# Varying a minibinder against a bacterial phosphoesterase

The target was a bacterial phosphoesterase, or possibly one domain of it. Its site combined helices and loops, with aromatic and aliphatic side chains lying among charged ones.

Target sequence: MKIAIISDIHDHVWNLKKALERPELQATDAMICCGDLCAPFIIKLLGQAYINPIHIVLGNNDGDVASIIKVAQQFSNIHIHGEYFRGDFGGKSIAANHYPEKARTLAENGGYDVVCYGHNHTLADDEKVGDTLLINPGAIMGYHGGELRDLPATFLILDIKTLAVETITL

Starting sequence of the 80-residue binder: SAIERRNALILRRLRLDQRRTVEGLGDDHKDEDPEEVFGYLKANWEERHRNHLSPAGRREFDRLMADFRVAFLADRRARQ

Predicted starting complex, target first:
């Protein structure tokens, strides 16, 4: 079982479509999105291109929550979880929260194999807190607005059996 | 000046984002209201770009967004 992990799309439809066209992503059994979509029309792009379960936590720029939920209802495989998600995947416990500080607290408290986060657009593909992987897929938009800097656009593939993490650069 | 160079970098990124959005959407979202889609894009790019511009840069941002709105709505409606 493999899980695709994405974050911080920020309406970057070009890079999102490139990610969704990747064979590595399409071969996954579920997707976790760590927030900052930001518009409801991004939900439609996700639902039209990916058939397996999609679990979404909301970020600080996901402002029209009501419309995001309404659009998500068009797709039986899309689940909007507010700020916090926990799921079991092949006997592994995975949590997600958009915010780095909250994600670190979840990892420090224990009880998860993996905690995913976003927000800072900074790839982190191998940090451990105790026995918990604490990972950030980087930003699909491939940009850091506060620093006015282009970044590699990335996402992660997590192998549930081994907890190996593969970074895909777009 | 440093301010003018910073504005130019941000505004160049805005123009790239505008082009990439039209190309990326293509024929998708034919059943969406083009005004609503534009509204979300505008709000996002205000947060991402306009907030980092000087007053002069913000006036140019607003002009580029007004031109983009006309072109974007025409493009979306032609695909519908």
């Amino acid at each position: 079982m493999k899980i695709a992990i994405i974050s911080d799309i920020h309406d970057h439809v070009w890079n999102l479509k490139k990610a969704l066209e990747r064979p590595e992503l399409q071969a996954t059994d579920a997707m976790i999105c760590c927030g900052d979509l930001c518009a409801p029309f991004i939900i439609k792009l996700l639902g039209q291109a990916y058939i397996n379960p999609i679990h979404i936590v909301l970020g600080n720029n996901d402002g029209d929550v009501a419309s995001i939920i309404k659009v998500a209802q068009q797709f039986s495989n899309i689940h909007i979880h507010g700020e916090y998600f926990r799921g079991d995947f092949g006997g592994k416990s995975i949590a997600a929260n958009h915010y780095p500080e909250k994600a670190r607290t979840l990892a420090e408290n224990g009880g998860y194999d993996v905690v995913c986060y976003g927000h800072n657009h900074t790839l982190a593909d191998d940090e451990k807190v105790g026995d918990t992987l604490l990972i950030n897929p980087g930003a699909i938009m491939g940009y850091h607005g506060g620093e006015l800097r282009d970044l590699p656009a990335t996402f992660l593939i997590l192998d549930i059996k081994t907890l190996a993490v593969e970074t895909i650069t777009l | 000046s440093a301010i003018e160079r910073r504005n130019a970098l941000i505004l160049r990124r805005l123009r790239l984002d505008q082009r990439r959005t039209v190309e990326g959407l293509g024929d998708d979202h034919k059943d969406e209201d083009p005004e609503e889609v534009f509204g979300y894009l505008k709000a996002n790019w205000e947060e991402r770009h306009r907030n980092h511009l000087s007053p002069a840069g913000r006036r140019e941002f607003d002009r580029l967004m007004a031109d983009f709105r006309v072109a974007f709505l025409a493009d979306r409606r032609a695909r519908q």

Every structure described here, like every gain, loss or neutral effect, was a computational estimate and was not measured. Residues belong to the binder unless assigned to the target.

## Step 1: V37->M

With V37->M in place, the target was predicted to be engaged better than by the starting design. Both side chains rested against target F41 from helix 2, but the longer, flexible methionine may have fitted the ring more closely. Elsewhere, H49 gained contact with target Y143, and H52 with target L148. M37 was carried forward.

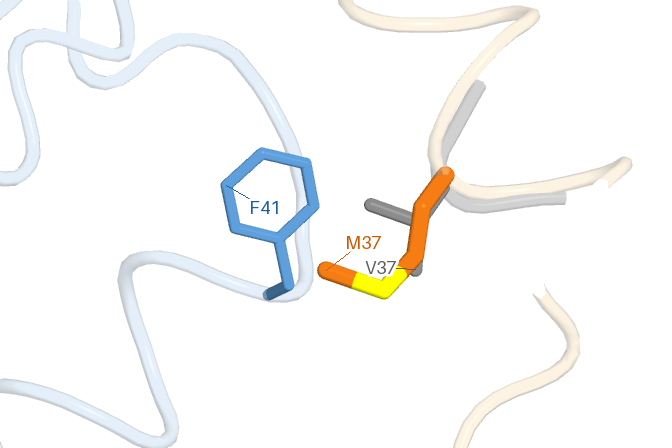
V37->M beside target F41, with the old side chain gray, the new one orange and the target residue blue. Only one of the repeated predictions is pictured each time, with dashes for its possible hydrogen bonds; the description keeps to bonds found in a majority of the models.

## Step 2: G24->A and N44->S

G24->A and N44->S were evaluated together, and the computed verdict was a loss. In helix 1, alanine preserved the backbone hydrogen bond to target K17 and added packing against target V13 and W14. In helix 2, serine retained asparagine's contacts with target H10 and D11. Other contacts disappeared, including that of E23 with target W14. Neither substitution could be blamed alone, and both were dropped.

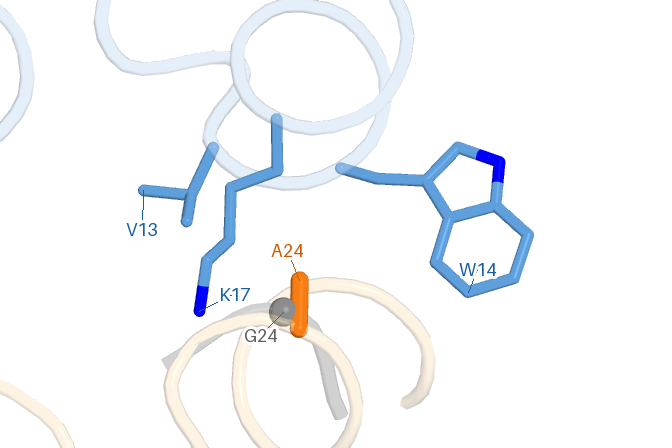
G24->A with target V13, W14 and K17.

## Step 3: T21->R

T21->R left a far weaker predicted binder. The threonine, in helix 1, had only grazed target D11, and the variant could not be placed reliably. Arginine may have been too long for the space available. T21 stayed.

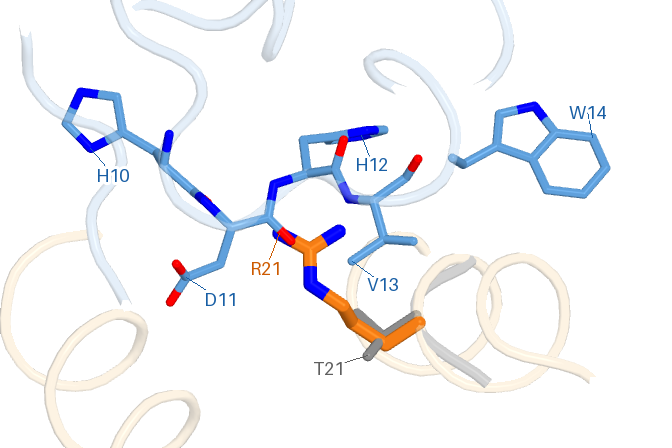
T21->R laid onto the earlier design's pose, with target H10 through W14.

## Step 4: I10->W

With I10->W, modelled binding was worse than for the best design so far. This helix 1 position still touched target L148, but R6 and H52 no longer did. The bulky indole perhaps crowded a patch that isoleucine had shared with them. I10 was retained.

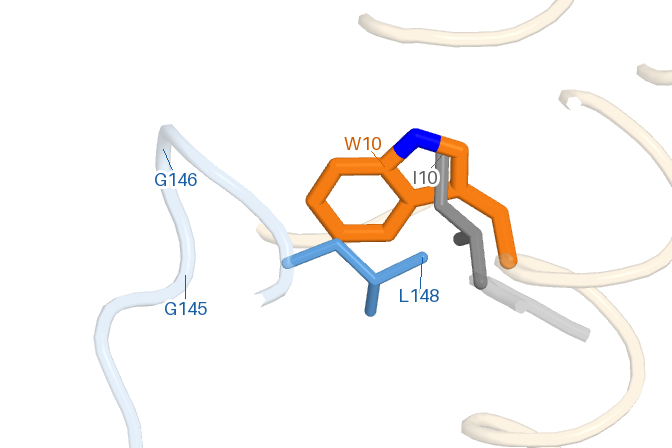
I10->W with target G145, G146 and L148.

## Step 5: N44->Y

For N44->Y, the computed verdict was a large loss. Asparagine had hydrogen-bonded to the backbone of target H10 and lain against target D11, whereas tyrosine gave no dependable model of the complex. A large ring probably could not fit so near the target's main chain. N44 stayed.

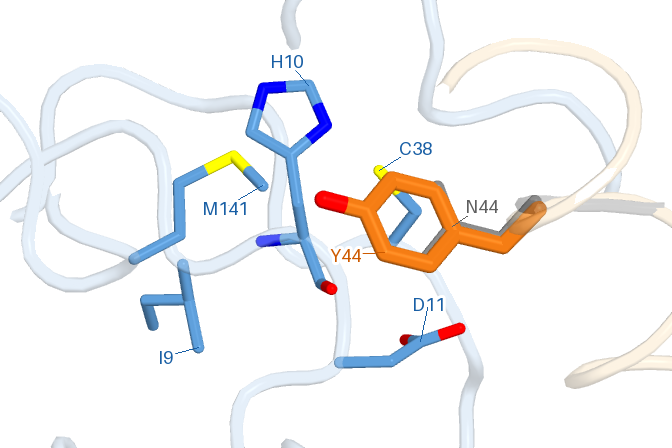
N44->Y laid onto the earlier design's pose, with target I9, H10, D11, C38 and M141.

## Step 6: H29->L

H29->L made the design a far stronger predicted binder. From the loop between helices 1 and 2, both residues contacted target F41, K44 and L45. A phenyl ring, a lysine's hydrocarbon stem and a leucine form a largely nonpolar surface, which plausibly suited leucine better than polar histidine. L29 joined M37 in the best design so far.

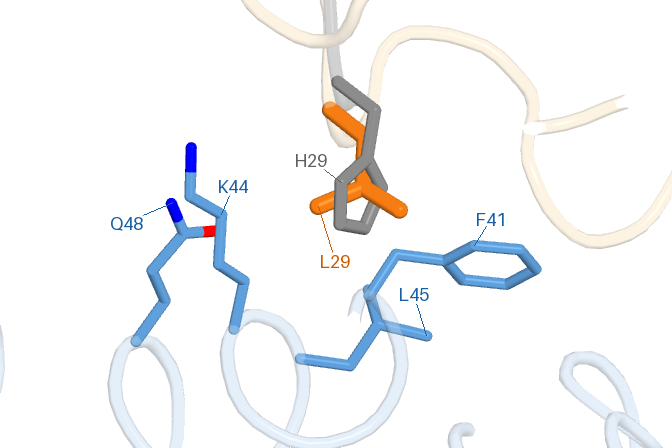
H29->L with target F41, K44, L45 and Q48.

## Step 7: Y40->W

With Y40->W in place, the target was expected to be held less well than by the best design so far. In helix 2, tryptophan kept the packing against target A39 and P40 and a hydrogen bond to target D64, but leaned on target F41 instead of target D64. Tyrosine's shape may have matched this partly polar spot better, and it was retained.

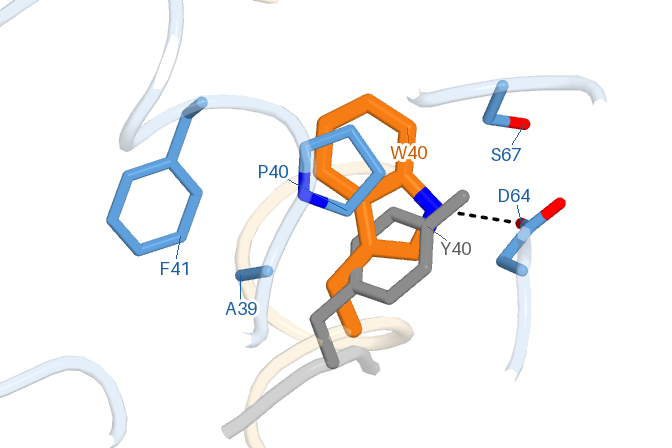
Y40->W with target A39, P40, F41, D64 and S67.

## Step 8: R13->Q

R13->Q was assessed as a predicted loss. From helix 1, arginine had lain against target Y143, hydrogen-bonded to target H12 and formed a salt bridge with target D150. The shorter, neutral glutamine kept only the packing, suggesting that charge and reach mattered. R13 stayed.

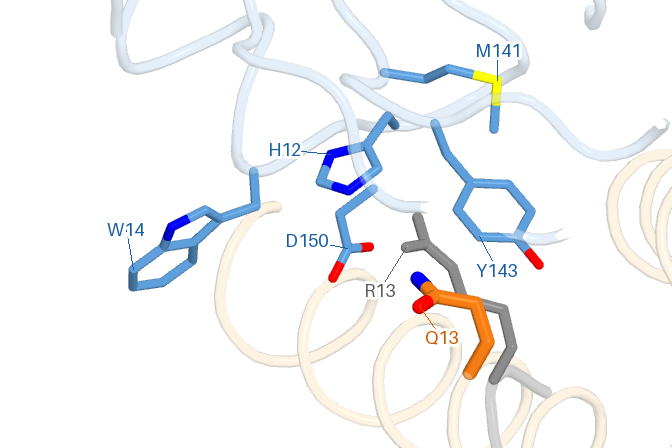
R13->Q with target H12, W14, M141, Y143 and D150.

## Step 9: M37->F

M37->F left a much weaker binder in the prediction. Phenylalanine still met target F41, although R13 exchanged a hydrogen-bond partner and L41 lost contact with target D11. These shifts did not readily explain so large a drop. Methionine, possibly a better fit through its flexibility, was kept.

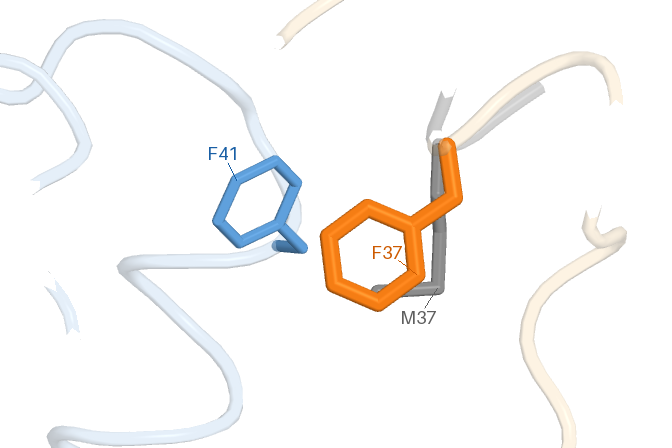
M37->F beside target F41.

## Step 10: R13->M and G24->Q

With R13->M and G24->Q, predicted binding fell far below that of the best design so far. Methionine stayed against target Y143 but lacked arginine's polar links to target H12 and D150. Glutamine kept the backbone hydrogen bond to target K17 and reached target W14. The missing charge probably contributed, as in step 8, but the two effects were not separated. Both substitutions were dropped.

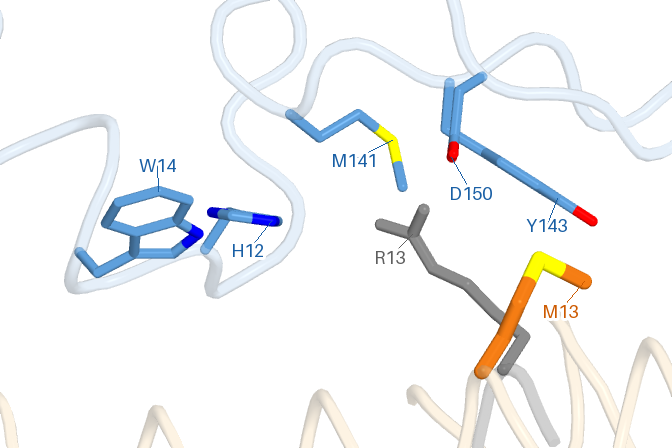
R13->M with target H12, W14, M141, Y143 and D150.

## Step 11: R13->I and R48->H

For R13->I with R48->H, the computed verdict was a large loss. R48, in helix 2, had hydrogen-bonded to the backbone of target H10 and touched target M141. The variant docked differently, with I13 against target Y84 and H48 against target H79 and H81. Removing both arginines apparently undermined the original arrangement, and neither substitution was kept.

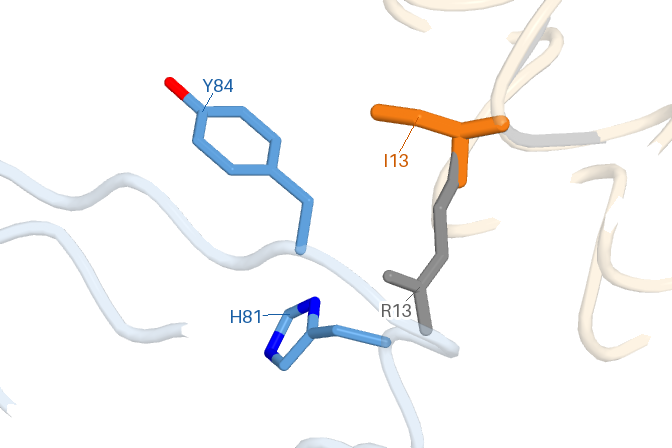
R13->I with target H81 and Y84, the old binder laid onto the new pose.

## Step 12: L29->E and N44->H

L29->E and N44->H together left a far weaker predicted binder. Its placement was too uncertain for contacts to be read. Glutamate may have been unwelcome beside target F41 and L45, or histidine too bulky near target H10 and D11. Both were discarded.

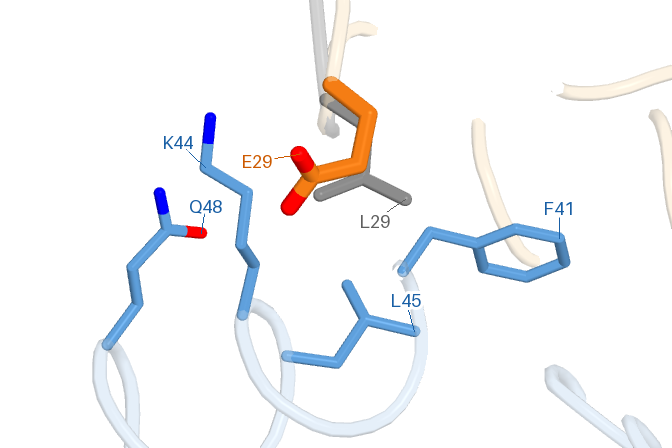
L29->E with target F41, K44, L45 and Q48.

## Step 13: L25->Y

With L25->Y in place, the target was predicted to be engaged about as well as by the best design so far. In helix 1, leucine had touched target V13. Tyrosine also reached target W14 and F41 and hydrogen-bonded to the backbone of target D11. However, E32 lost its packing against target K44, as did L41 against target F41, perhaps offsetting the additions. L25 stayed.

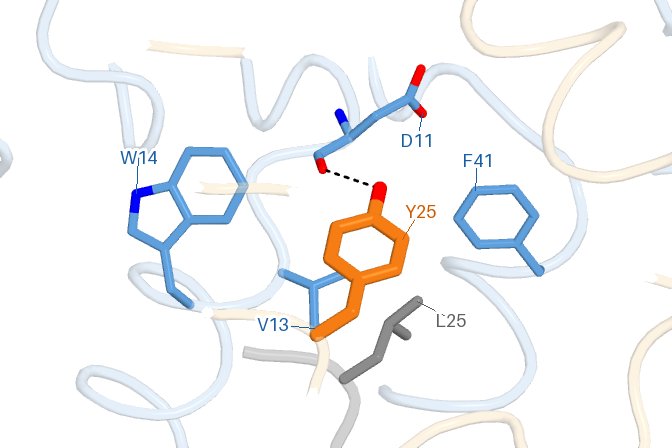
L25->Y with target D11, V13, W14 and F41.

## Step 14: E47->R and R48->I

E47->R and R48->I were evaluated as a pair, and the computed verdict was a gain. In helix 2, E47 had scarcely reached target N61, whereas R47 lay against it and formed a hydrogen bond. I48 gave up the hydrogen bond to the backbone of target H10 but met target Y143 as well as M141, both suitable partners for a nonpolar side chain. Either substitution might have supplied the benefit, and both were carried forward.

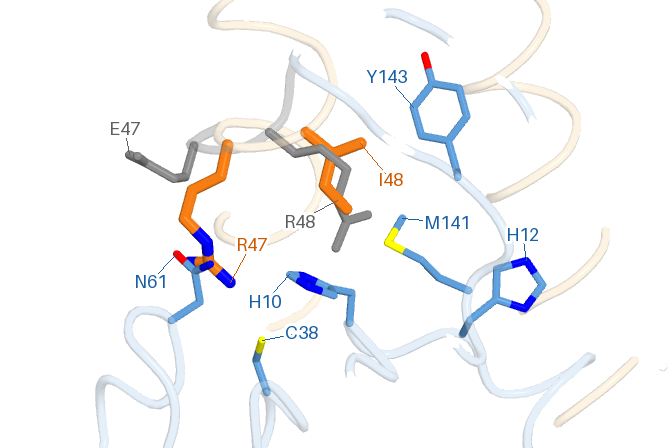
R48->I and E47->R with target H10, H12, C38, N61, M141 and Y143.

## Step 15: D28->E

D28->E left a predicted binder of about equal strength. The longer loop residue still touched target L45 but lost the salt bridge to target K17, suggesting that this ion pair contributed little. D28 was retained.

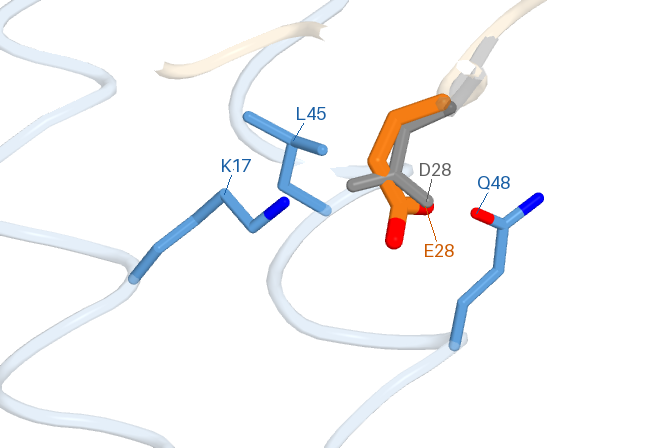
D28->E with target K17, L45 and Q48.

## Step 16: Y40->T

With Y40->T, modelled binding was far worse than for the best design so far. Threonine still contacted target A39 and P40 but lost target F41 and D64, hydrogen bond included. It was probably too short to span the patch, which would also explain why tryptophan had cost less. Y40 stayed.

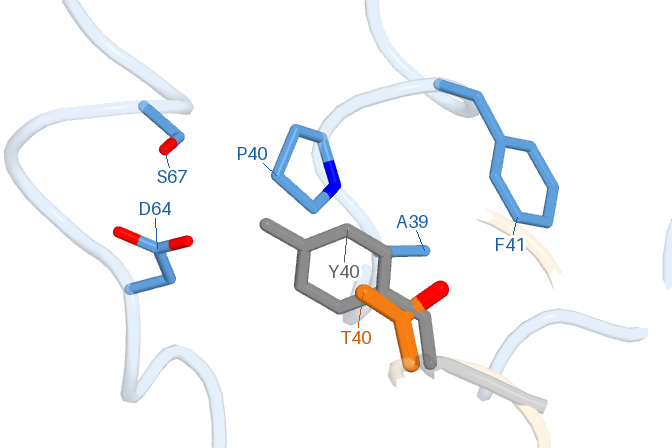
Y40->T with target A39, P40, F41, D64 and S67.

## The final design

The best design overall carried V37->M, H29->L, E47->R and R48->I. It was predicted to bind far better than the start, and its interface was modelled with confidence.

Final sequence: SAIERRNALILRRLRLDQRRTVEGLGDDLKDEDPEEMFGYLKANWERIHRNHLSPAGRREFDRLMADFRVAFLADRRARQ

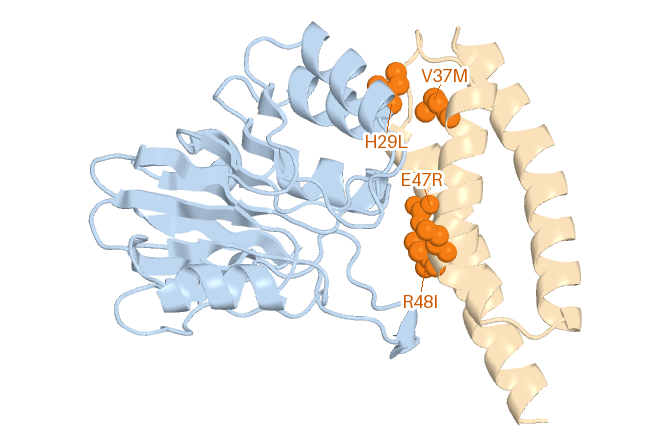
The final complex, with the target pale blue, the binder pale orange and the side chains that differ from the start as orange spheres.

## What the target wanted from a binder

The predictions favored nonpolar side chains around target F41, namely leucine at binder position 29 and flexible methionine at 37. They also favored tyrosine at 40 to span target A39, P40 and D64, arginine at 13 to reach target Y143 and D150, and compact asparagine at 44 beside target H10. Arginine at 47, facing target N61, and isoleucine at 48, facing target M141 and Y143, were favored as a pair.

Tyrosine at 25 and glutamate at 28 were tolerated without benefit. The predictions argued against bulky replacements at 10, 21, 37 and 44, against removing the charge at 13, and against enlarging or, especially, shortening the side chain at 40.